# Fitting an antibody Fv to a HicB-family nuclease

A lone tryptophan sat on a strand at one side of the binding site, which continued across a glutamine to an acidic helix bearing a leucine and a tyrosine. The target was a HicB-family nuclease of the RNase H fold. All structures and binding changes here were computed, not measured.

Target: MGLPHRLVSLSPHRLNPKAKEVVTVMRFTAVLTKEGQWYVAKAVEVEVASQGRTIEEALANLKEALELYFEDEPLPEALPEPIIATVEVAL

Starting Fv, numbered sequentially along each chain: VH: EVQLVQSGAEVKKPGSSVKVSCKASGGSTSRYAYSWVRQAPGQGLEWMGVISPLFGTTNYAQKFQGRVTITADESTSTAYMELSSLRSEDTAVYYCARDPSPSHILLRFGYWGQGTLVTVSS VL: NFMLTQPHSVSESPGKTVTISCTRSSGSYRRIIIQWYQQRPGSAPTTVIYDDNKRFSGVPDRFSGSIDSSSNSASLTISGLKTEDEADYYCQSTDHRRGIGVFGGGTKLTVL

Co-folded model of the target and the binder:
Amino acid sequence: MGLPHRLVSLSPHRLNPKAKEVVTVMRFTAVLTKEGQWYVAKAVEVEVASQGRTIEEALANLKEALELYFEDEPLPEALPEPIIATVEVAL
Amino acid sequence: EVQLVQSGAEVKKPGSSVKVSCKASGGSTSRYAYSWVRQAPGQGLEWMGVISPLFGTTNYAQKFQGRVTITADESTSTAYMELSSLRSEDTAVYYCARDPSPSHILLRFGYWGQGTLVTVSS
Amino acid sequence: NFMLTQPHSVSESPGKTVTISCTRSSGSYRRIIIQWYQQRPGSAPTTVIYDDNKRFSGVPDRFSGSIDSSSNSASLTISGLKTEDEADYYCQSTDHRRGIGVFGGGTKLTVL
Repeated sequence: MGLPHRLVSLSPHRLNPKAKEVVTVMRFTAVLTKEGQWYVAKAVEVEVASQGRTIEEALANLKEALELYFEDEPLPEALPEPIIATVEVAL
Repeated sequence: EVQLVQSGAEVKKPGSSVKVSCKASGGSTSRYAYSWVRQAPGQGLEWMGVISPLFGTTNYAQKFQGRVTITADESTSTAYMELSSLRSEDTAVYYCARDPSPSHILLRFGYWGQGTLVTVSS
Repeated sequence: NFMLTQPHSVSESPGKTVTISCTRSSGSYRRIIIQWYQQRPGSAPTTVIYDDNKRFSGVPDRFSGSIDSSSNSASLTISGLKTEDEADYYCQSTDHRRGIGVFGGGTKLTVL
């Protein structure tokens, strides 16, 4: 019983007094939009967003925000997986 | 460099409301979170709440929930804090503060307004 | 949510080094990000350290921040103390899930 395991070790760079633990990797879906000179990255599965001057920076910031969002809570057992689709509309 | 300029000092009666403004120089407010922090005479800093434009959301310290309203007007680059049902304990200097970087979840106060003294007395 | 605890006061002589602690109350210890602010008497706060150990623009390199994971604490260290360093110092962090800010109680630094 427990969360899905994916073998990826995250680098500790904040307060982390429990260094000896099993790392659980969760995948999140990001939707990015360009707003002027900024890229806005929004997670689909939870209401967390971030920004950056590049796509890479926006995603790195989103990763940090998601890690912080979950830091003091039990990790969710399962998040609904999004289905990404497009529709065509005549306008 | 950002400057945050706040409205002037106010004297209020118990039971009334106050609305303090915080104008950001040289830029849009849409990218940055703005917090309001107060300091009663001789006391420490107390975080009151934040407006986060990315999702259009606000979060308030539980102590102020129901009495504080934080808003922003992007057209004037101005954030506002309104505190209602004032009591003598609300006598304090009120600061606005802005994150130095665009962030949704992190609260960091890189830039500070000059402070607005609100005195609540009968 | 959590609390941040600071000593009420610290003092040290000019030219010496002082360390101001900031300890998070019990709970999860995975990640916390600490900021430090200086407030001189009669003035608004100014930012000294953000993101644990990064100096804000214009802050001298004698100011440094650090994290001690084993004690769930952060420290502000000021070396080469000067009389102008006499001020109140506050640590601050975020309860990230609830989106709220948390200040420590503040530390009065006296330079004797």

At the start, heavy-chain R31, L54, F55 and P102 covered the target's strands around W38 and Q51, while heavy-chain I105 and L106 reached the helix. Light-chain R31, I33 and H96 surrounded target L68, and light-chain arginines met target E64, E71 and E73.

## Light-chain Y29R, R31K and R97Y

The prediction for light-chain Y29R, R31K and R97Y was that binding fell sharply from the start. Light-chain R31 had formed a salt bridge with target E64, and light-chain R97 a hydrogen bond with target Y69. The variant could not be placed reliably, leaving its contacts unknown.

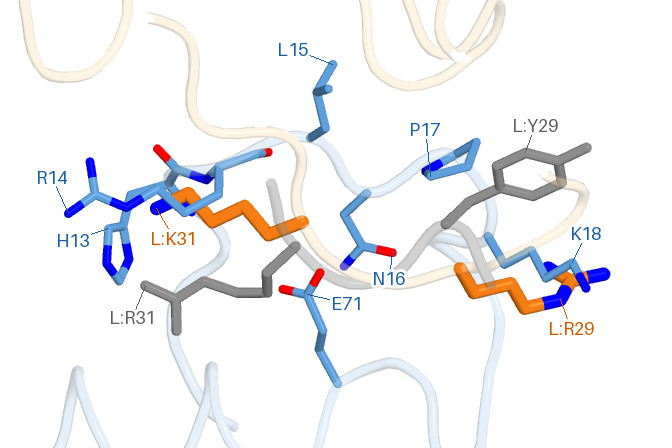
Light-chain R31K and Y29R on the earlier pose near target K18 and E71, with old side chains gray, new ones orange and target residues blue. Here and below, any dashes link polar atoms that lie close in one sampled model; some don't hold up in repeat predictions, and the text doesn't count them.

## Heavy-chain S30R, F55L and P102D

Predicted affinity improved with heavy-chain S30R, F55L and P102D, which became the running best. In a shifted pose, R30 took over the salt bridge to target E35 from heavy-chain R31. The smaller L55 kept target A49 and traded K42, E47 and V48 for V40, while D102 stayed against target W38 and gained a backbone hydrogen bond to Q51. No single mutation could be credited.

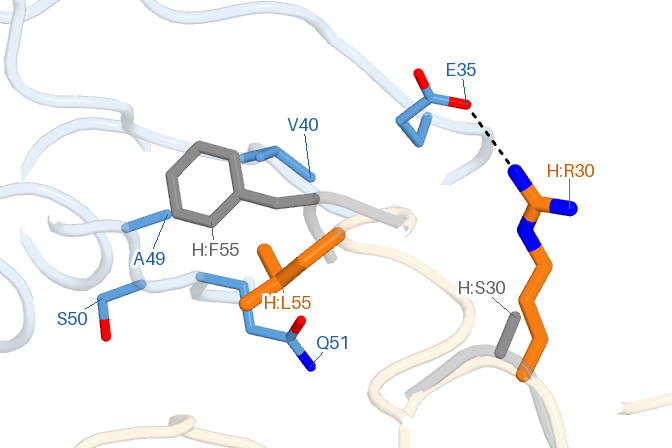
Heavy-chain F55L and S30R on the new pose, with target E35, V40 and A49.

## Heavy-chain R30G and D102Y, light-chain Y29I

Heavy-chain R30G and D102Y with light-chain Y29I were expected to make a far less potent binder. Y102 still lay against target W38 and Q51, but glycine gave up the bridge to target E35, I29 left target D72, and the Fv docked differently.

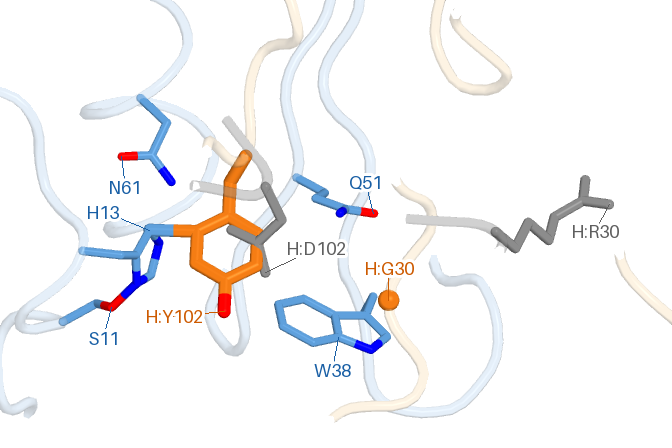
Heavy-chain D102Y and R30G on the new pose, with target W38 and Q51.

## Heavy-chain R31M and L54H, light-chain Y29H

The computed call for these mutations was weaker binding. Heavy-chain L54 had spanned target E35, W38, V40 and Q51; the more polar histidine held only Q51. Heavy-chain M31 picked up the other residues, apparently without compensating, and light-chain H29 lost target D72.

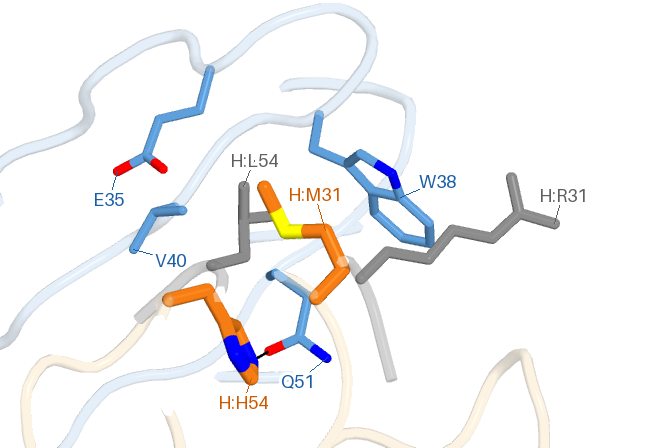
Heavy-chain L54H and R31M with target E35, W38, V40 and Q51.

## Heavy-chain S103T, light-chain S28R

Modelled affinity was essentially unaltered by heavy-chain S103T with light-chain S28R. Threonine kept target N61 but lost backbone hydrogen bonds to S50 and Q51, and R28 found no stable partner. A new bridge from light-chain R31 to target E71 may have offset the losses. Neither mutation was kept.

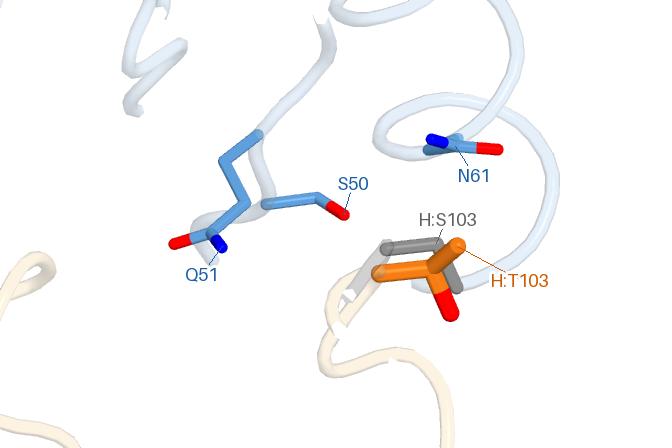
Heavy-chain S103T with target S50, Q51 and N61.

## Light-chain S28T and R97E

Light-chain S28T and R97E were predicted to leave the Fv far less potent at binding, with no dependable pose. S28 had only grazed the target, whereas R97 had engaged target Y69 and E73. A carboxylate there would plausibly be repelled.

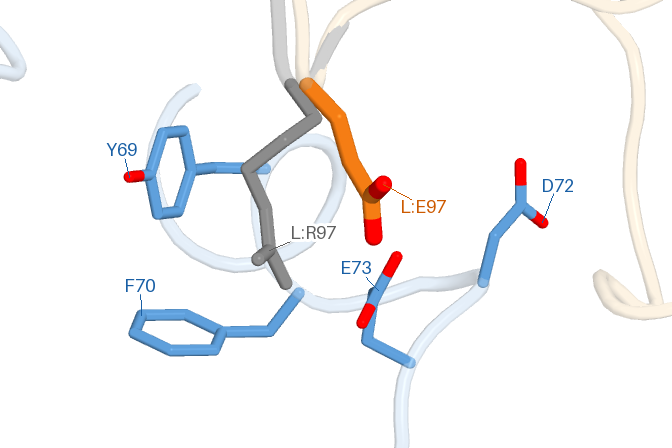
Light-chain R97E on the earlier pose, near target Y69 and E73.

## Light-chain Y29F, R30G and H96Y

For light-chain Y29F, R30G and H96Y, computed binding went down steeply. F29 lost target D72, G30 made no lasting contact, and Y96 stayed on target L68. The pose shifted and heavy-chain backbone hydrogen bonds to target S50 and Q51 disappeared, so some damage may have been indirect.

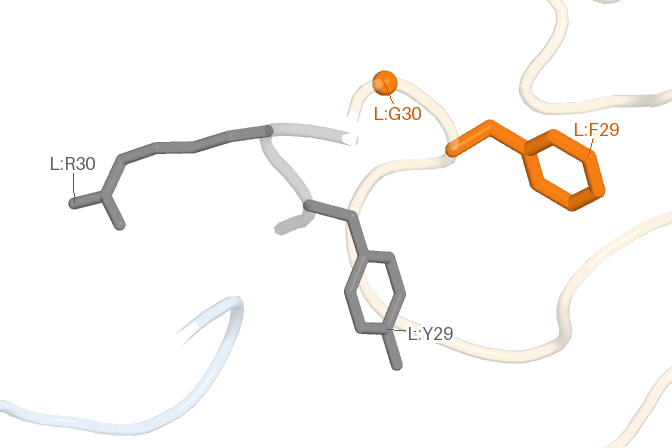
Light-chain R30G and Y29F on the new pose, with no target residue near enough to draw.

## Heavy-chain L54V, S103N and I105L

Predicted affinity was compromised by heavy-chain L54V, S103N and I105L. The shorter valine kept target V40 and gained a backbone hydrogen bond to K42, but released E35, W38 and Q51. N103 and L105 only skimmed the target, suggesting that shape mattered even in conservative swaps.

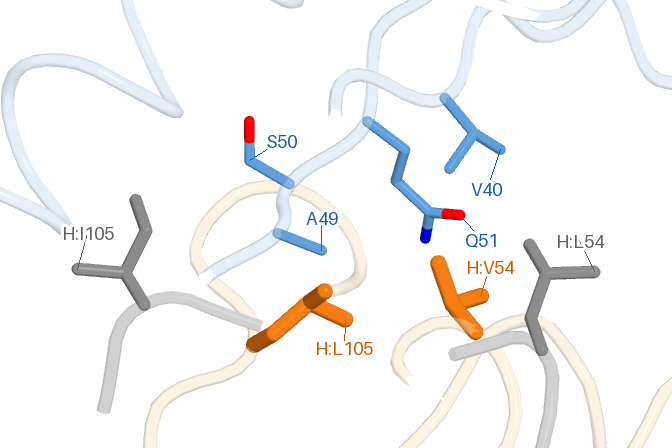
Heavy-chain L54V and I105L on the new pose, with target V40, A49 and Q51.

## Light-chain R30Y and R31N

Light-chain R30Y and R31N gave a much less potent binder in the model, and no trustworthy pose. R30 had been marginal, but R31 had held target L68 and E71. Removing both positive charges beside an acidic helix was probably costly.

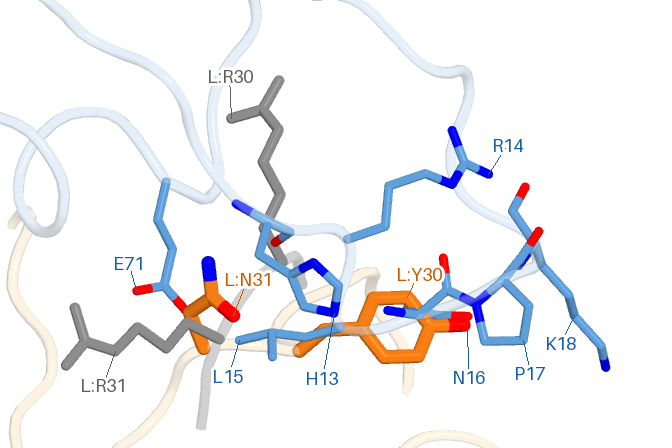
Light-chain R30Y and R31N on the earlier pose, near target K18 and E71.

## Light-chain Y29D, R30N and R97S

The call for light-chain Y29D, R30N and R97S was a large predicted drop in binding. No convincing complex emerged. The variant put an acid where Y29 had touched target D72 and removed R97's bridge to target E73, both likely worsening the charge match.

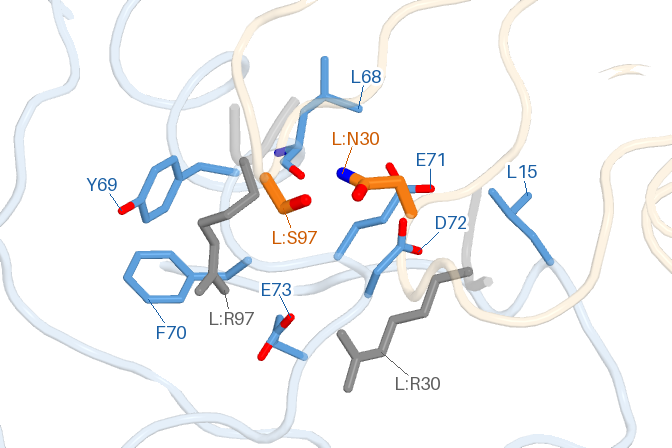
Light-chain R30N and R97S on the earlier pose, near target Y69, E71 and E73.

## Heavy-chain I105G, light-chain Y29F and H96Y

Computed affinity was severely compromised by these mutations, and the docking was uncertain. Heavy-chain I105 had rested on target N61 and E64, packing that glycine could not supply. The light-chain pair had also appeared in an earlier losing variant, so blame remained unclear.

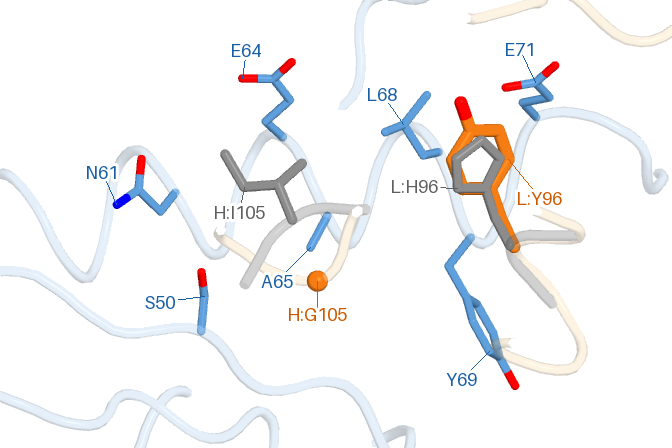
Heavy-chain I105G and light-chain H96Y on the earlier pose, near target N61, E64 and L68.

## Heavy-chain R30Y, light-chain S28T

Heavy-chain R30Y with light-chain S28T was expected to bind about as potently as the running best, and was not kept. Tyrosine lost the bridge to target E35, perhaps balanced by a new one between light-chain R30 and target E71. T28 made no stable contact, and its tolerance here pointed to light-chain R97E as the earlier culprit.

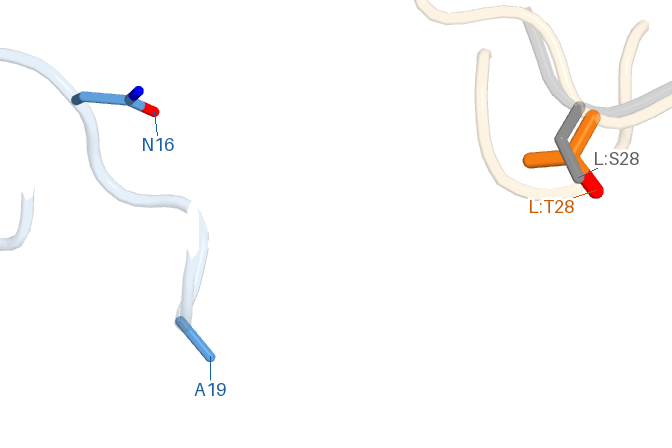
Light-chain S28T with target N16 and A19.

## Heavy-chain L54Y, light-chain R31Y and I33Q

Modelled binding fell heavily with these mutations, and no pose was credible. Heavy-chain L54 had fitted against target W38 and V40, and light-chain R31 and I33 against target L68. Bulkier or more polar replacements may have disturbed both patches.

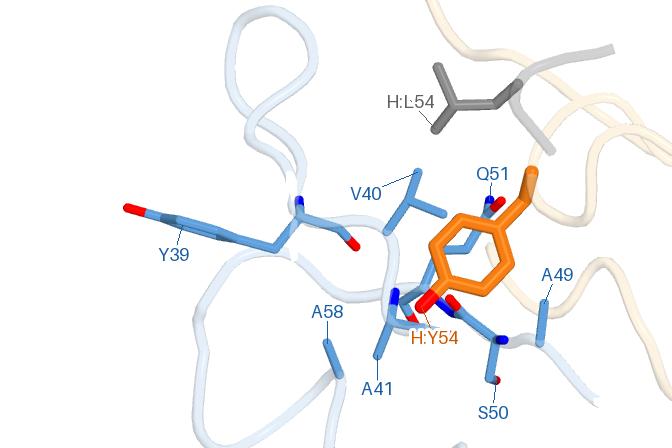
Heavy-chain L54Y on the earlier pose, near target V40, A49 and Q51.

## Heavy-chain I105L, light-chain R97S

Predicted affinity suffered badly with heavy-chain I105L and light-chain R97S. The Fv could not be positioned with confidence. Serine presumably could not replace arginine's reach to target Y69 and E73, although altered packing at target N61 and E64 may have contributed.

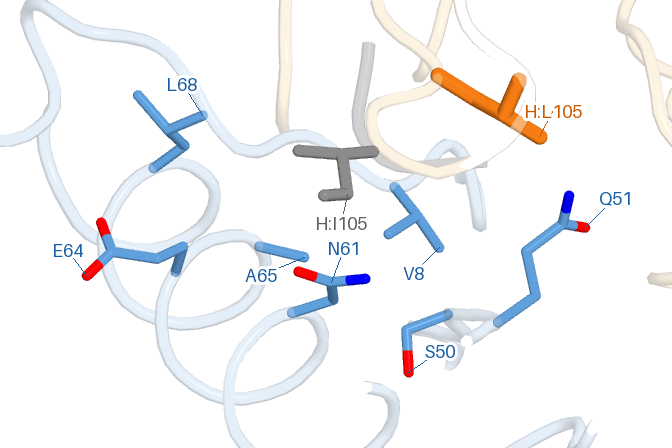
Heavy-chain I105L with target N61, E64 and A65.

## Heavy-chain S103I, light-chain R30P and H96Y

These mutations were computed to make binding far less potent. Heavy-chain S103 had made backbone hydrogen bonds to target S50 and Q51, where isoleucine might crowd, and proline might have distorted the light-chain loop. Without a reliable pose, both ideas remained conjecture.

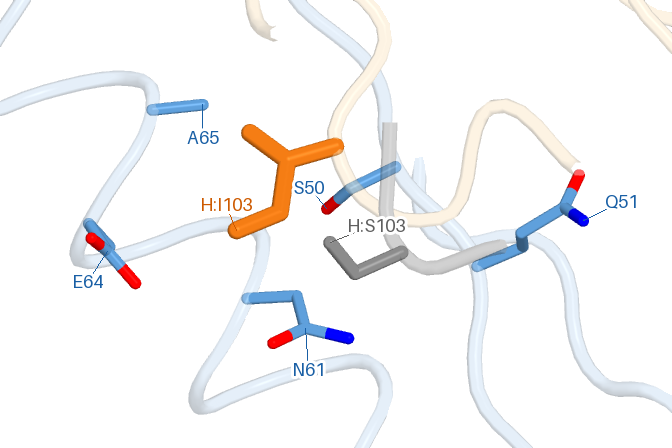
Heavy-chain S103I with target S50, Q51 and N61.

## Heavy-chain R31P, light-chain S28R

For heavy-chain R31P with light-chain S28R, predicted binding went up, giving a new running best. Proline preserved the contacts with target W38 and Q51 while removing a positive charge near target R53. R28 only brushed target D72, and the shifted pose lost some heavy-chain backbone hydrogen bonds, so relieved repulsion was a plausible but unproven explanation.

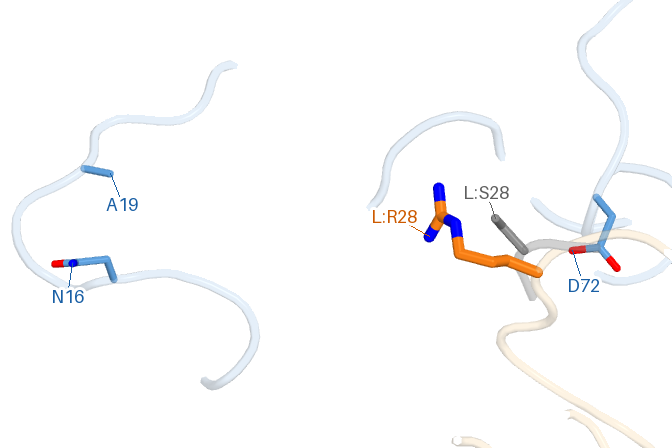
Light-chain S28R with target N16, A19 and D72.

## Heavy-chain L106F, light-chain R30G and G99K

Modelled affinity improved with heavy-chain L106F and light-chain R30G and G99K, and all were kept. F106, like leucine, hardly reached target L68. G30 exchanged arginine's contacts with target E71 for a backbone hydrogen bond to D72, and K99 newly bonded to the backbone of target E47. Light-chain R28 also gained bridges to target D72 and E73, perhaps because glycine let its loop resettle.

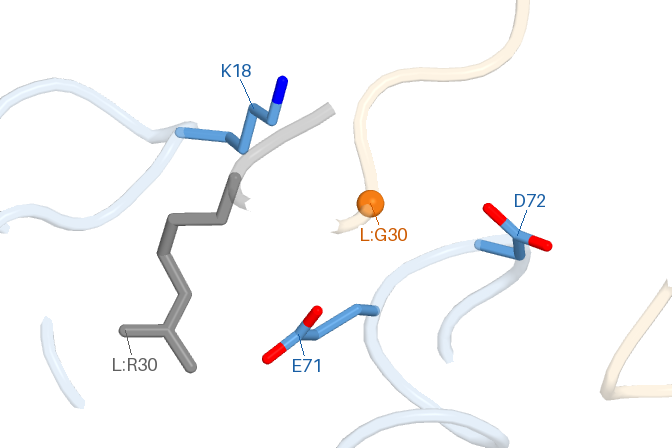
Light-chain R30G on the new pose, with target K18, E71 and D72.

## The overall best and what the target wanted

That variant was the overall best, predicted to bind far better than the start, with moderate confidence in its interface. It carried heavy-chain S30R, R31P, F55L, P102D and L106F, and light-chain S28R, R30G and G99K.

Final Fv: VH: EVQLVQSGAEVKKPGSSVKVSCKASGGSTRPYAYSWVRQAPGQGLEWMGVISPLLGTTNYAQKFQGRVTITADESTSTAYMELSSLRSEDTAVYYCARDPSDSHIFLRFGYWGQGTLVTVSS VL: NFMLTQPHSVSESPGKTVTISCTRSSGRYGRIIIQWYQQRPGSAPTTVIYDDNKRFSGVPDRFSGSIDSSSNSASLTISGLKTEDEADYYCQSTDHRRKIGVFGGGTKLTVL

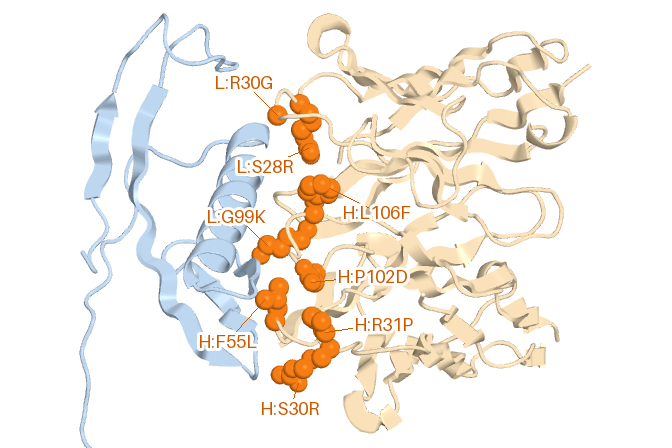
The final complex, with the target pale blue, the binder pale orange and mutated side chains as orange spheres.

On the target's strands, the predictions favored heavy-chain leucines at 54 and 55 around target V40, and heavy-chain P31, D102 and a small S103 offering backbone hydrogen bonds to target S50 or Q51. Heavy-chain I105 supplied branched aliphatic packing on the helix, while the bridge from heavy-chain R30 to target E35 looked replaceable.

Along the acidic stretch from target E64 to E73, they favored light-chain arginines, especially 31 and 97, supported by 28 and 98, with light-chain I33 and H96 against target L68. Placement seemed to matter more than charge alone, since light-chain R30 could be given up.

The predictions argued against adding acids beside that stretch, and against replacing light-chain Y29, R31, H96 or R97, or heavy-chain L54 or I105. Every variant that did so fared worse, although none of those mutations was tested alone.